# Mutating a nanobody against a BrnT family toxin

The target is a bacterial toxin of the BrnT family.

Target sequence: MSAFEYDEAKSQANLEKHGISFSDAQAIWADPDALEVQARSEDEPRFLVIGMIGQKHWSAVVTYRGTITRLISVRRSRKSEVYLYES

Starting nanobody (VHH), numbered sequentially along the chain: QVQLQESGGGLEQPGGSLRLSCATSGVLSRFAEVGWYRQAPGKQRELVATFYLFGGIDYADFVEGRFTISRDNAKNTVYLQMNGLRPEDTAVYYCHAILVRRAGGPIYEYWGQGTQVTVSS

In silico complex, binder last:
């Protein structure tokens, strides 16, 4: 069972900008084939999680706070990310 | 099982150059990270330079301007061009890789056997 946290205002901005709220984006973690790649960052470690919701690929930037996953942003996956996922 | 094989180390004069190679048995696009660490006698292993699959390149502060990491995806090989060598660059240089993994799955980390770089004083 994954536990999530996020800034509600950022979730609403994400919905407006990218078409998905952080609440709905949690469905990425229902994809048993979701991939995780560490992303370069200057502060706390960040990760890109790539997974499917229905027929669409989504990429979420997250950090980890103990066992809690903090969502930072979520967008449709880029072509290179889809390629990695499908390969 | 991924295997990493370094080559190109040797003895150089201060100010000299060396090019290290790391041949991998895996496809480079399946590595979340691949790059170089070094360990001098009596010191801890430290990052030199690494590729992140989606995050560009990271260089340790001590490298700035002197070393360049590059790769040849067709040959599954990563290189470290070392210019302006100094006695303090003397160390065993290790190729290092971490595979892309399933979210929540195990971490697959690999190290080569290392190649000795010695810069005379």
């Amino acid at each position: 069972m994954s536990a999530f946290e996020y800034d509600e205002a950022k979730s609403q901005a994400n919905l407006e900008k990218h078409g998905i709220s952080f609440s709905d984006a949690q469905a990425i973690w229902a994809d048993p084939d979701a991939l995780e790649v560490q992303a370069r960052s200057e502060d706390e470690p960040r990760f890109l999680v790539i997974g499917m919701i229905g027929q669409k690929h989504w990429s979420a930037v997250v950090t980890y706070r103990g066992t809690i996953t903090r969502l930072i942003s979520v967008r449709r996956s880029r072509k290179s990310e889809v390629y990695l996922y499908e390969s | 099982q991924v295997q990493l094989q370094e080559s190109g180390g040797g003895l150089e004069q201060p100010g000299g150059s060396l090019r290290l190679s790391c041949a991998t048995s895996g496809v480079l696009s399946r590595f979340a990270e691949v790059g170089w660490y070094r360990q001098a006698p009596g010191k801890q292993r430290e990052l030199v330079a690494t590729f992140y699959l989606f995050g560009g390149i990271d260089y340790a502060d001590f490298v700035e301007g002197r070393f360049t990491i590059s790769r040849d995806n067709a040959k599954n090989t990563v290189y470290l061009q070392m210019n302006g060598l100094r006695p303090e660059d003397t160390a065993v240089y290790y190729c290092h890789a971490i595979l892309v993994r399933r979210a929540g799955g195990p971490i697959y980390e690999y190290w080569g056997q290392g190649t000795q770089v010695t810069v005379s004083s």

All structures and binding effects here are model predictions, so experiments might show something different.

## 1. D58→E

What happens when the acidic side chain at binder position 58, in CDR2, grows by one carbon?

Prediction: The mutation is predicted to be neutral, and the starting design stays. Glutamate, like aspartate, only grazes target R40. The backbone of neighboring binder I57 gains a hydrogen bond to that arginine, with no evident benefit.

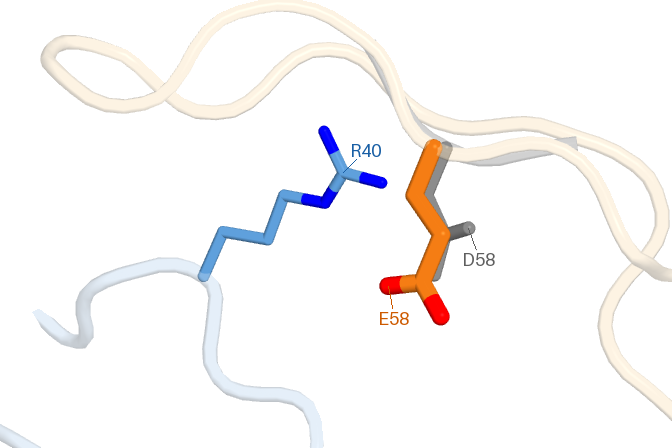
D58→E beside target R40, with the old side chain in gray, the new one in orange and the target in blue. Each close-up shows one of several predicted models, with close polar atoms joined by dashes; only those that persist from model to model count as bonds in the text.

## 2. R30→Y

How does the binder fare with tyrosine replacing this CDR1 arginine?

Prediction: The mutant ranks lower and is dropped. R30 rests against target L84 and hydrogen-bonds to target S87, whereas the tyrosine mutant cannot be placed reliably. A rigid ring may be less able than a flexible arginine to combine packing with hydrogen bonding here.

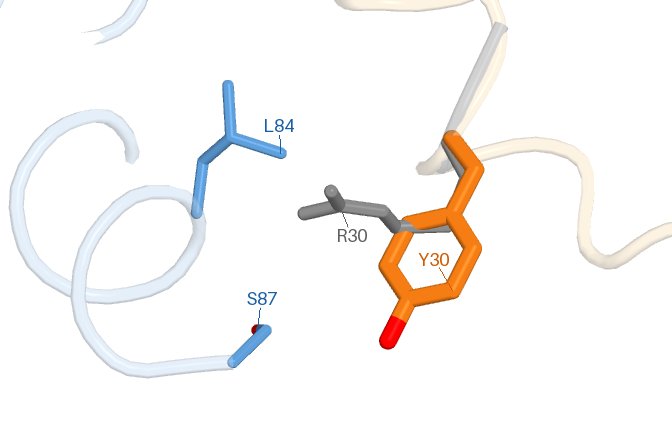
R30→Y with target L84 and S87.

## 3. R101→P

What is the effect of proline at this position in the binder's CDR3?

Prediction: There is a large predicted loss, so arginine stays. R101 forms a backbone-to-backbone hydrogen bond and a salt bridge with target E36, while the mutant has no dependable bound structure. Proline lacks both a backbone NH and a positive charge, so it could disrupt both interactions.

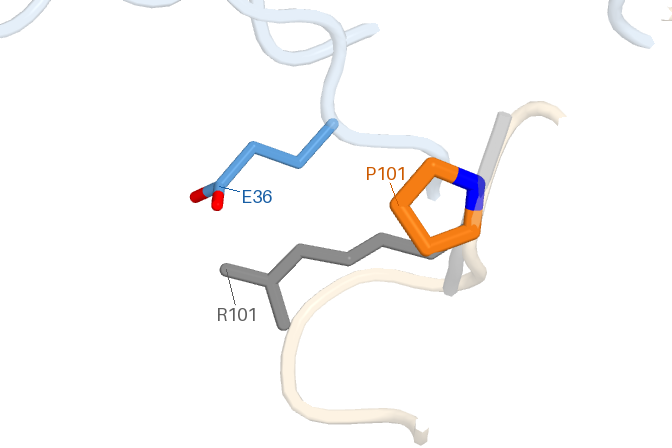
R101→P with target E36.

## 4. D58→T

What follows from trading the binder's CDR2 aspartate for an uncharged threonine?

Prediction: This is expected to help, and the mutant becomes the best design so far. D58 only brushes target R40, and T58 makes no lasting contact with the target. Elsewhere, binder R30 loses its packing against target L84. These contact changes do not explain the gain.

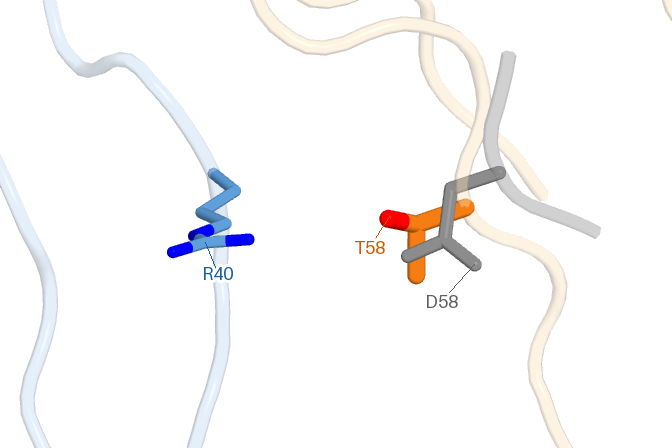
D58→T with target R40.

## 5. F54→L

With T58 in place, how does leucine compare with phenylalanine at binder position 54, in CDR2?

Prediction: The predicted effect is strongly negative, and F54 is kept. Its ring reaches target strand residues V37 and L48 and helix residues S80, E81 and L84. Leucine holds the strand contacts but loses the helix. Being hydrophobic is apparently not enough without the reach to span this site.

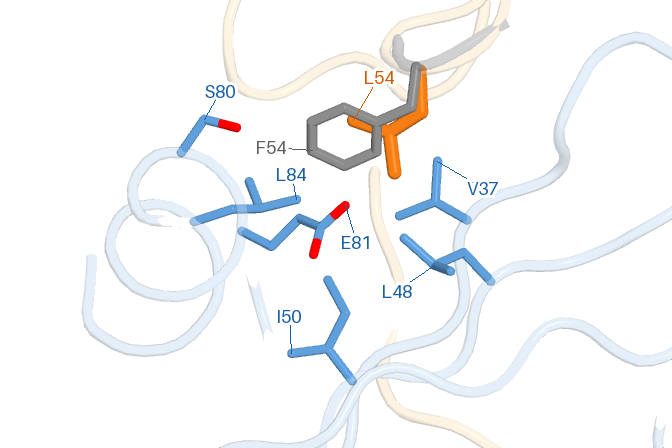
F54→L among target V37, L48, I50, S80, E81 and L84.

## 6. R101→S

What does a small, polar serine do in place of the binder's CDR3 arginine?

Prediction: Serine is expected to hurt and is not adopted. The backbone hydrogen bond with target E36 survives, but the salt bridge is gone. This suggests that the charge contributes in its own right, and that proline's larger loss involves the backbone as well.

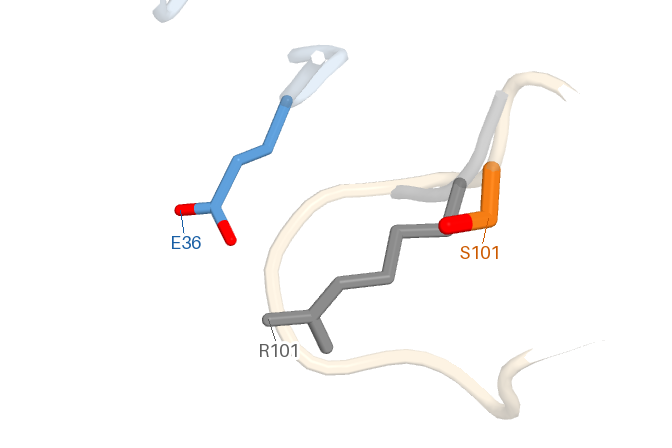
R101→S with target E36.

## 7. R102→N

How does the binder respond when the next CDR3 arginine becomes asparagine?

Prediction: The mutant ranks about the same, leaving the best design so far unchanged. A salt bridge to target D33 gives way to faint contacts with target P32, D33, A34 and L35. This ion pair seems more dispensable than that of binder R101, perhaps because water competes well for its charges.

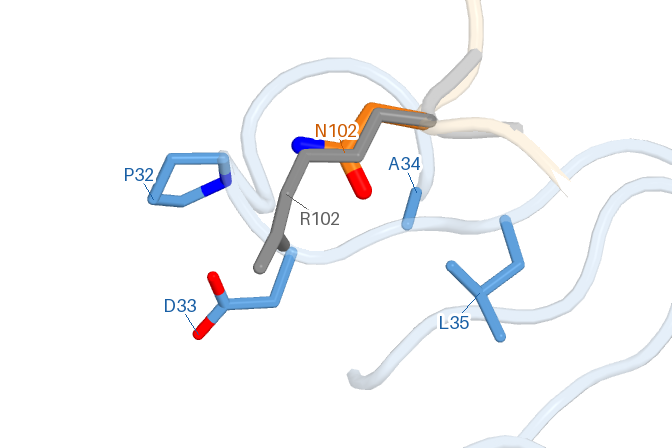
R102→N alongside target P32, D33, A34 and L35.

## 8. Y52→E, F54→H and R102→P

What if two CDR2 aromatics become more polar residues while proline enters CDR3?

Prediction: The combination is predicted to be strongly deleterious and is discarded. Beforehand, binder Y52 lies against target Q38, binder F54 spans the target's strands and helix, and binder R102 pairs with target D33. Afterward, the binding arrangement is uncertain. Each mutation alters a contacting residue, so none can be singled out.

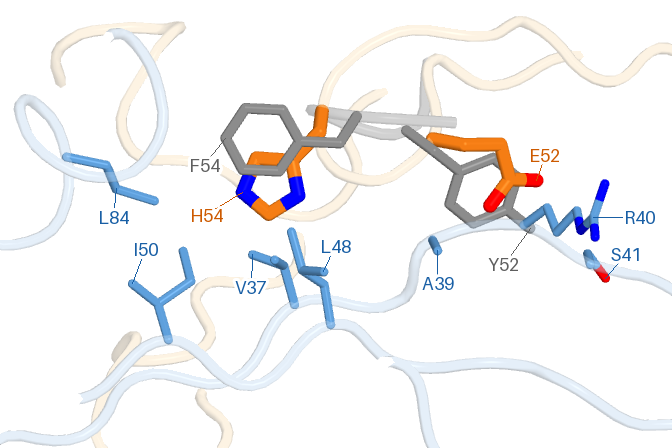
F54→H and Y52→E, with the mutant laid onto the earlier design's pose, near target V37, A39, R40, L48, I50 and L84.

## 9. V100→F

How does a larger hydrophobic side chain perform at binder position 100, in CDR3?

Prediction: It ranks far lower, and valine remains. V100 nestles against target L35, V37 and L84, but no convincing complex emerges with phenylalanine. The likely reason is that this nonpolar patch suits a compact side chain and leaves too little room for a ring.

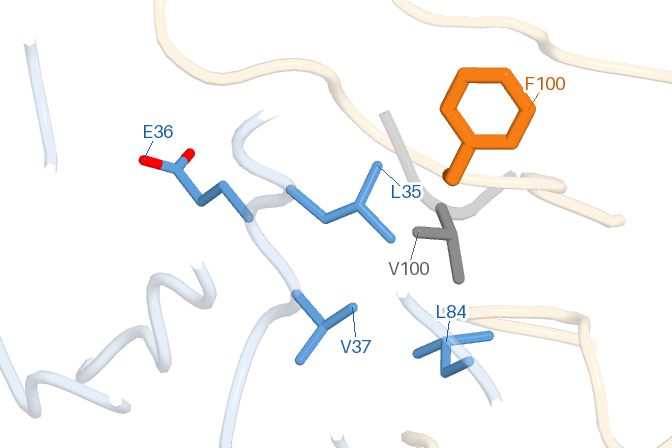
V100→F with target L35, E36, V37 and L84.

## 10. E33→Y, G55→K and R101→L

What is the combined effect of these mutations, one in each of the binder's CDRs?

Prediction: The result is a large predicted loss, and none is kept. Binder E33 originally skims target Q38, binder G55 skims target A39 and R40, and binder R101 bonds with target E36. The mutant's contacts cannot be assigned with confidence. Leucine cannot form the salt bridge, but the added bulk at positions 33 and 55 may also matter.

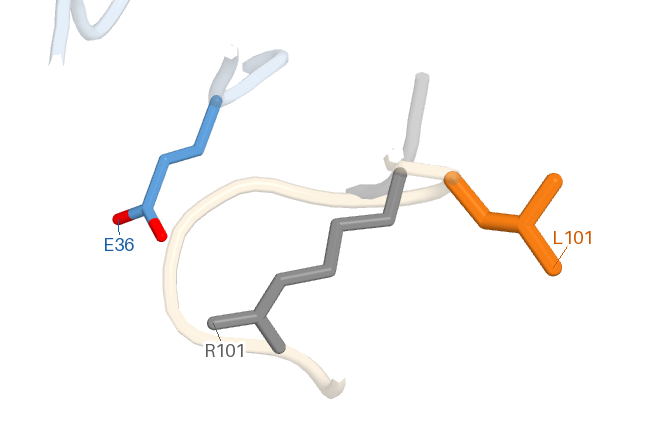
R101→L with target E36.

## 11. Y52→T

What happens when the binder's CDR2 tyrosine alone is changed to threonine?

Prediction: The mutation is expected to hurt badly, so Y52 stays. Tyrosine leans on target Q38, and without it the binder has no well-defined placement. Threonine also carries a hydroxyl, which suggests that the ring's reach and broad surface are what is missing.

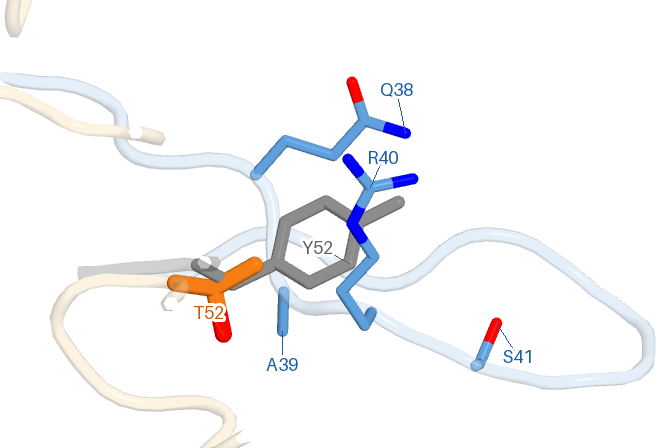
Y52→T beside target Q38, A39, R40 and S41.

## 12. A103→L

How does a larger hydrophobic side chain perform at binder position 103, in CDR3?

Prediction: Leucine brings a predicted gain and joins T58 in the best design so far. Alanine touches only target A34, through packing and a backbone-to-backbone hydrogen bond. Leucine preserves both and extends to target W29, E36 and V49. Burying more nonpolar surface probably outweighs the lost contact between binder A32 and target V37.

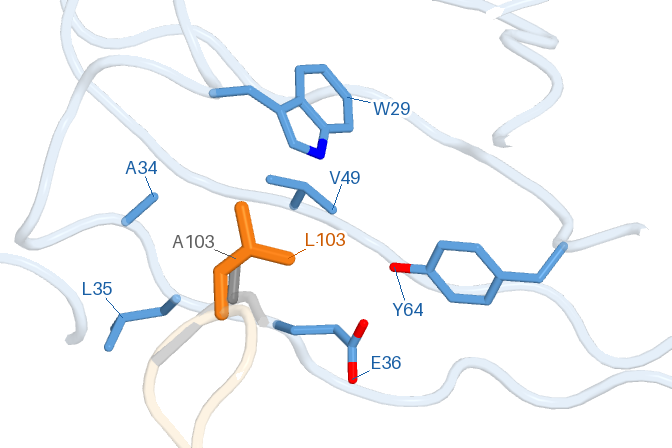
A103→L among target W29, A34, L35, E36, V49 and Y64.

## 13. E33→R, T58→D and G104→N

What comes of reversing a charge in CDR1, restoring aspartate in CDR2 and replacing a glycine in CDR3?

Prediction: The mutant ranks far higher, and all three mutations are carried forward. Where T58 now lightly touches target R40, D58 presses against it and forms a salt bridge. Binder R33, like E33, only grazes target Q38, and neither residue at binder position 104 engages the target consistently. Elsewhere, binder F54 adds target I50 to its contacts, and the backbone of binder I57 hydrogen-bonds to target R40.

The salt bridge is a tempting explanation, but the starting design also has D58, without that bridge, and replacing it there is predicted to be beneficial. Its value may depend on the surrounding sequence, and the credit belongs to the combination.

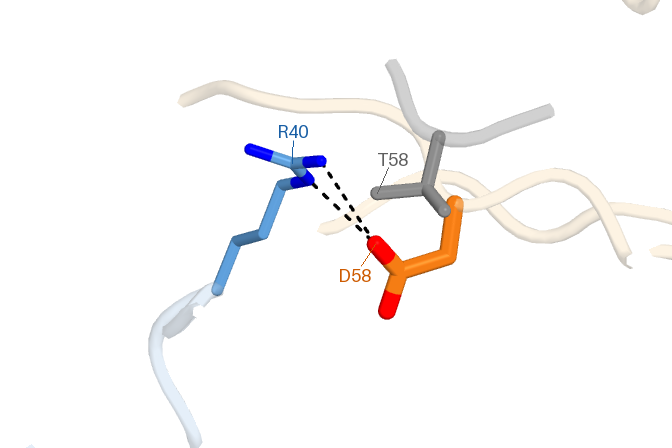
T58→D with target R40.

## 14. Y52→G

In this new background, what does removing the side chain of binder Y52 do?

Prediction: The predicted effect is strongly negative, and tyrosine is retained. Y52 now lies along target Q38, A39 and R40. Glycine keeps none of these contacts, and binder I57 loses its hydrogen bond to target R40. The ring may both cover the target and hold nearby CDR2 residues in position, which also fits the threonine result.

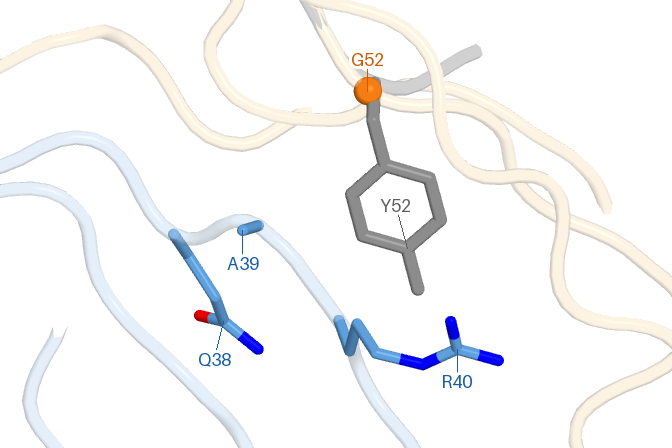
Y52→G with target Q38, A39 and R40.

## 15. L99→G

What does removing the side chain of binder L99, in CDR3, do?

Prediction: This is predicted to be neutral, and the best design so far keeps leucine. Neither residue has a persistent contact with the target. Unlike its neighbor V100, this side chain appears to contribute little to the interface.

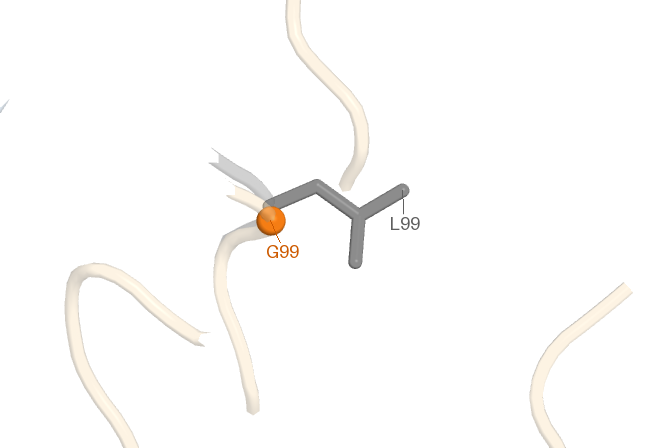
L99→G, with no target residue close enough to be drawn.

## 16. R30→Y, Y52→I and L103→F

How does the binder fare when CDR1 and CDR3 each gain an aromatic ring and CDR2 gives one up?

Prediction: It ranks far lower, and the mutant is set aside. Before the change, binder R30 again lies against target L84 and hydrogen-bonds to its backbone. Binder Y52 covers target Q38 through R40, and binder L103 contacts target W29, A34, E36 and V49. The mutant yields no trustworthy complex. Earlier single mutants cast suspicion on positions 30 and 52, so the effect of F103 itself is unknown.

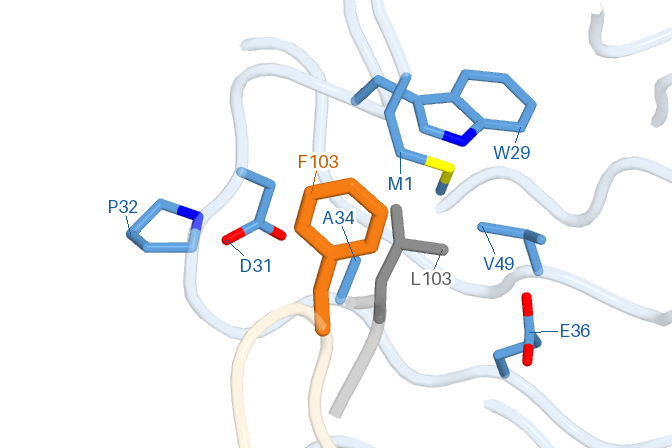
L103→F near target W29, P32, A34, E36 and V49.

## 17. L53→Y

How does tyrosine compare with leucine at binder position 53, in CDR2?

Prediction: Tyrosine is predicted to be deleterious, so leucine stays. Both sit against target V37 and L84, and the contacts alone do not explain the difference. A bulkier side chain with a polar tip may fit this nonpolar surface less well.

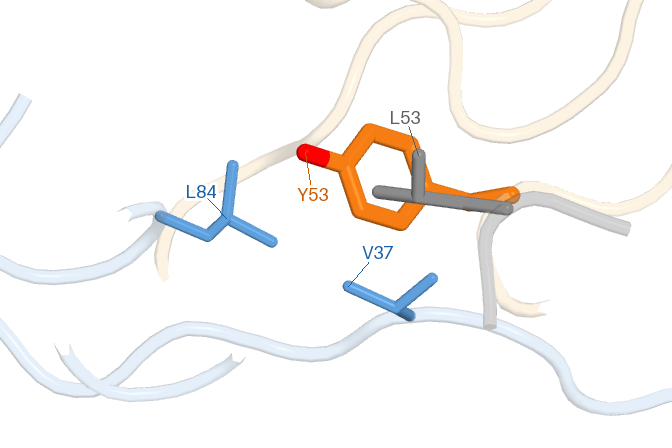
L53→Y with target V37 and L84.

## 18. F54→H, G56→E and I57→L

What is the net effect of these three mutations within the binder's CDR2?

Prediction: Together they give a predicted loss and are not kept. H54 touches and hydrogen-bonds to target E81, but gives up phenylalanine's contacts with target V37, L48, I50, S80 and L84. E56 settles against target R40, which glycine only brushes, and L57 preserves the backbone hydrogen bond to it. Binder Y52 also loses contact with target Q38. Reduced hydrophobic packing at position 54 is a plausible cause, in line with F54→L, though this mutant does not isolate it.

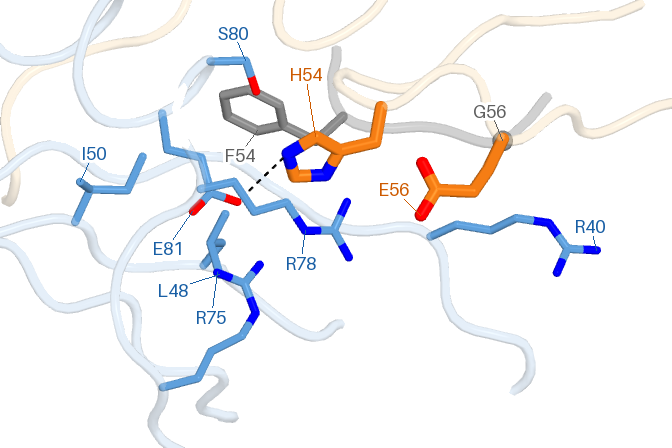
F54→H and G56→E near target R40, L48, I50, S80 and E81.

## The final design and what the target wants

The best design overall is mutant 13, which ranks far higher than the start and has a confidently predicted interface. It carries E33→R, A103→L and G104→N, with position 58 back to its original aspartate.

Final sequence: QVQLQESGGGLEQPGGSLRLSCATSGVLSRFARVGWYRQAPGKQRELVATFYLFGGIDYADFVEGRFTISRDNAKNTVYLQMNGLRPEDTAVYYCHAILVRRLNGPIYEYWGQGTQVTVSS

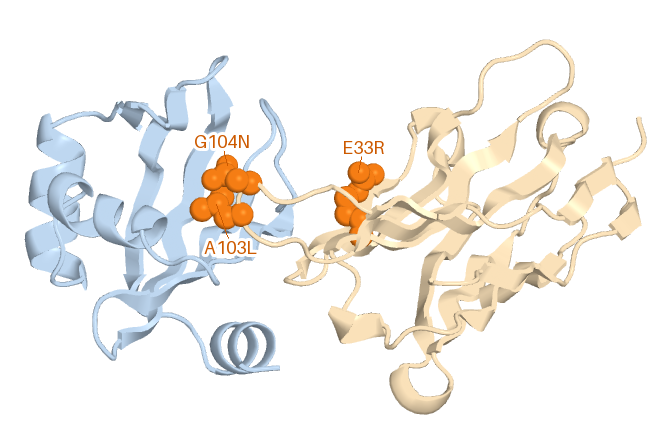
The whole final complex, with the target in pale blue, the binder in pale orange and the side chains that differ from the start as orange spheres.

The predictions favor a closely fitted hydrophobic center, with binder L53, F54 and V100 gathered around target V37 and L84. Position 54 does best with a nonpolar ring that spans strands and helix, while 53 and 100 prefer their aliphatic side chains to the aromatics tried. At binder position 103, leucine is favored over alanine and extends the packing to target W29 and V49.

Around this center, the predictions favor binder Y52 along target Q38 through R40, binder R30 beside target L84, and binder R101 offering both a backbone hydrogen bond and a positive charge to target E36. Binder D58 and the I57 backbone engage target R40, although aspartate's advantage appears only together with R33 and N104 in the L103 background. Binder positions 99 and 102 tolerate the single mutations tried.

The changes to avoid, as modelled, are shrinking Y52 or F54, putting aromatic rings at 30, 53 or 100, and removing the charge at 101, especially with proline.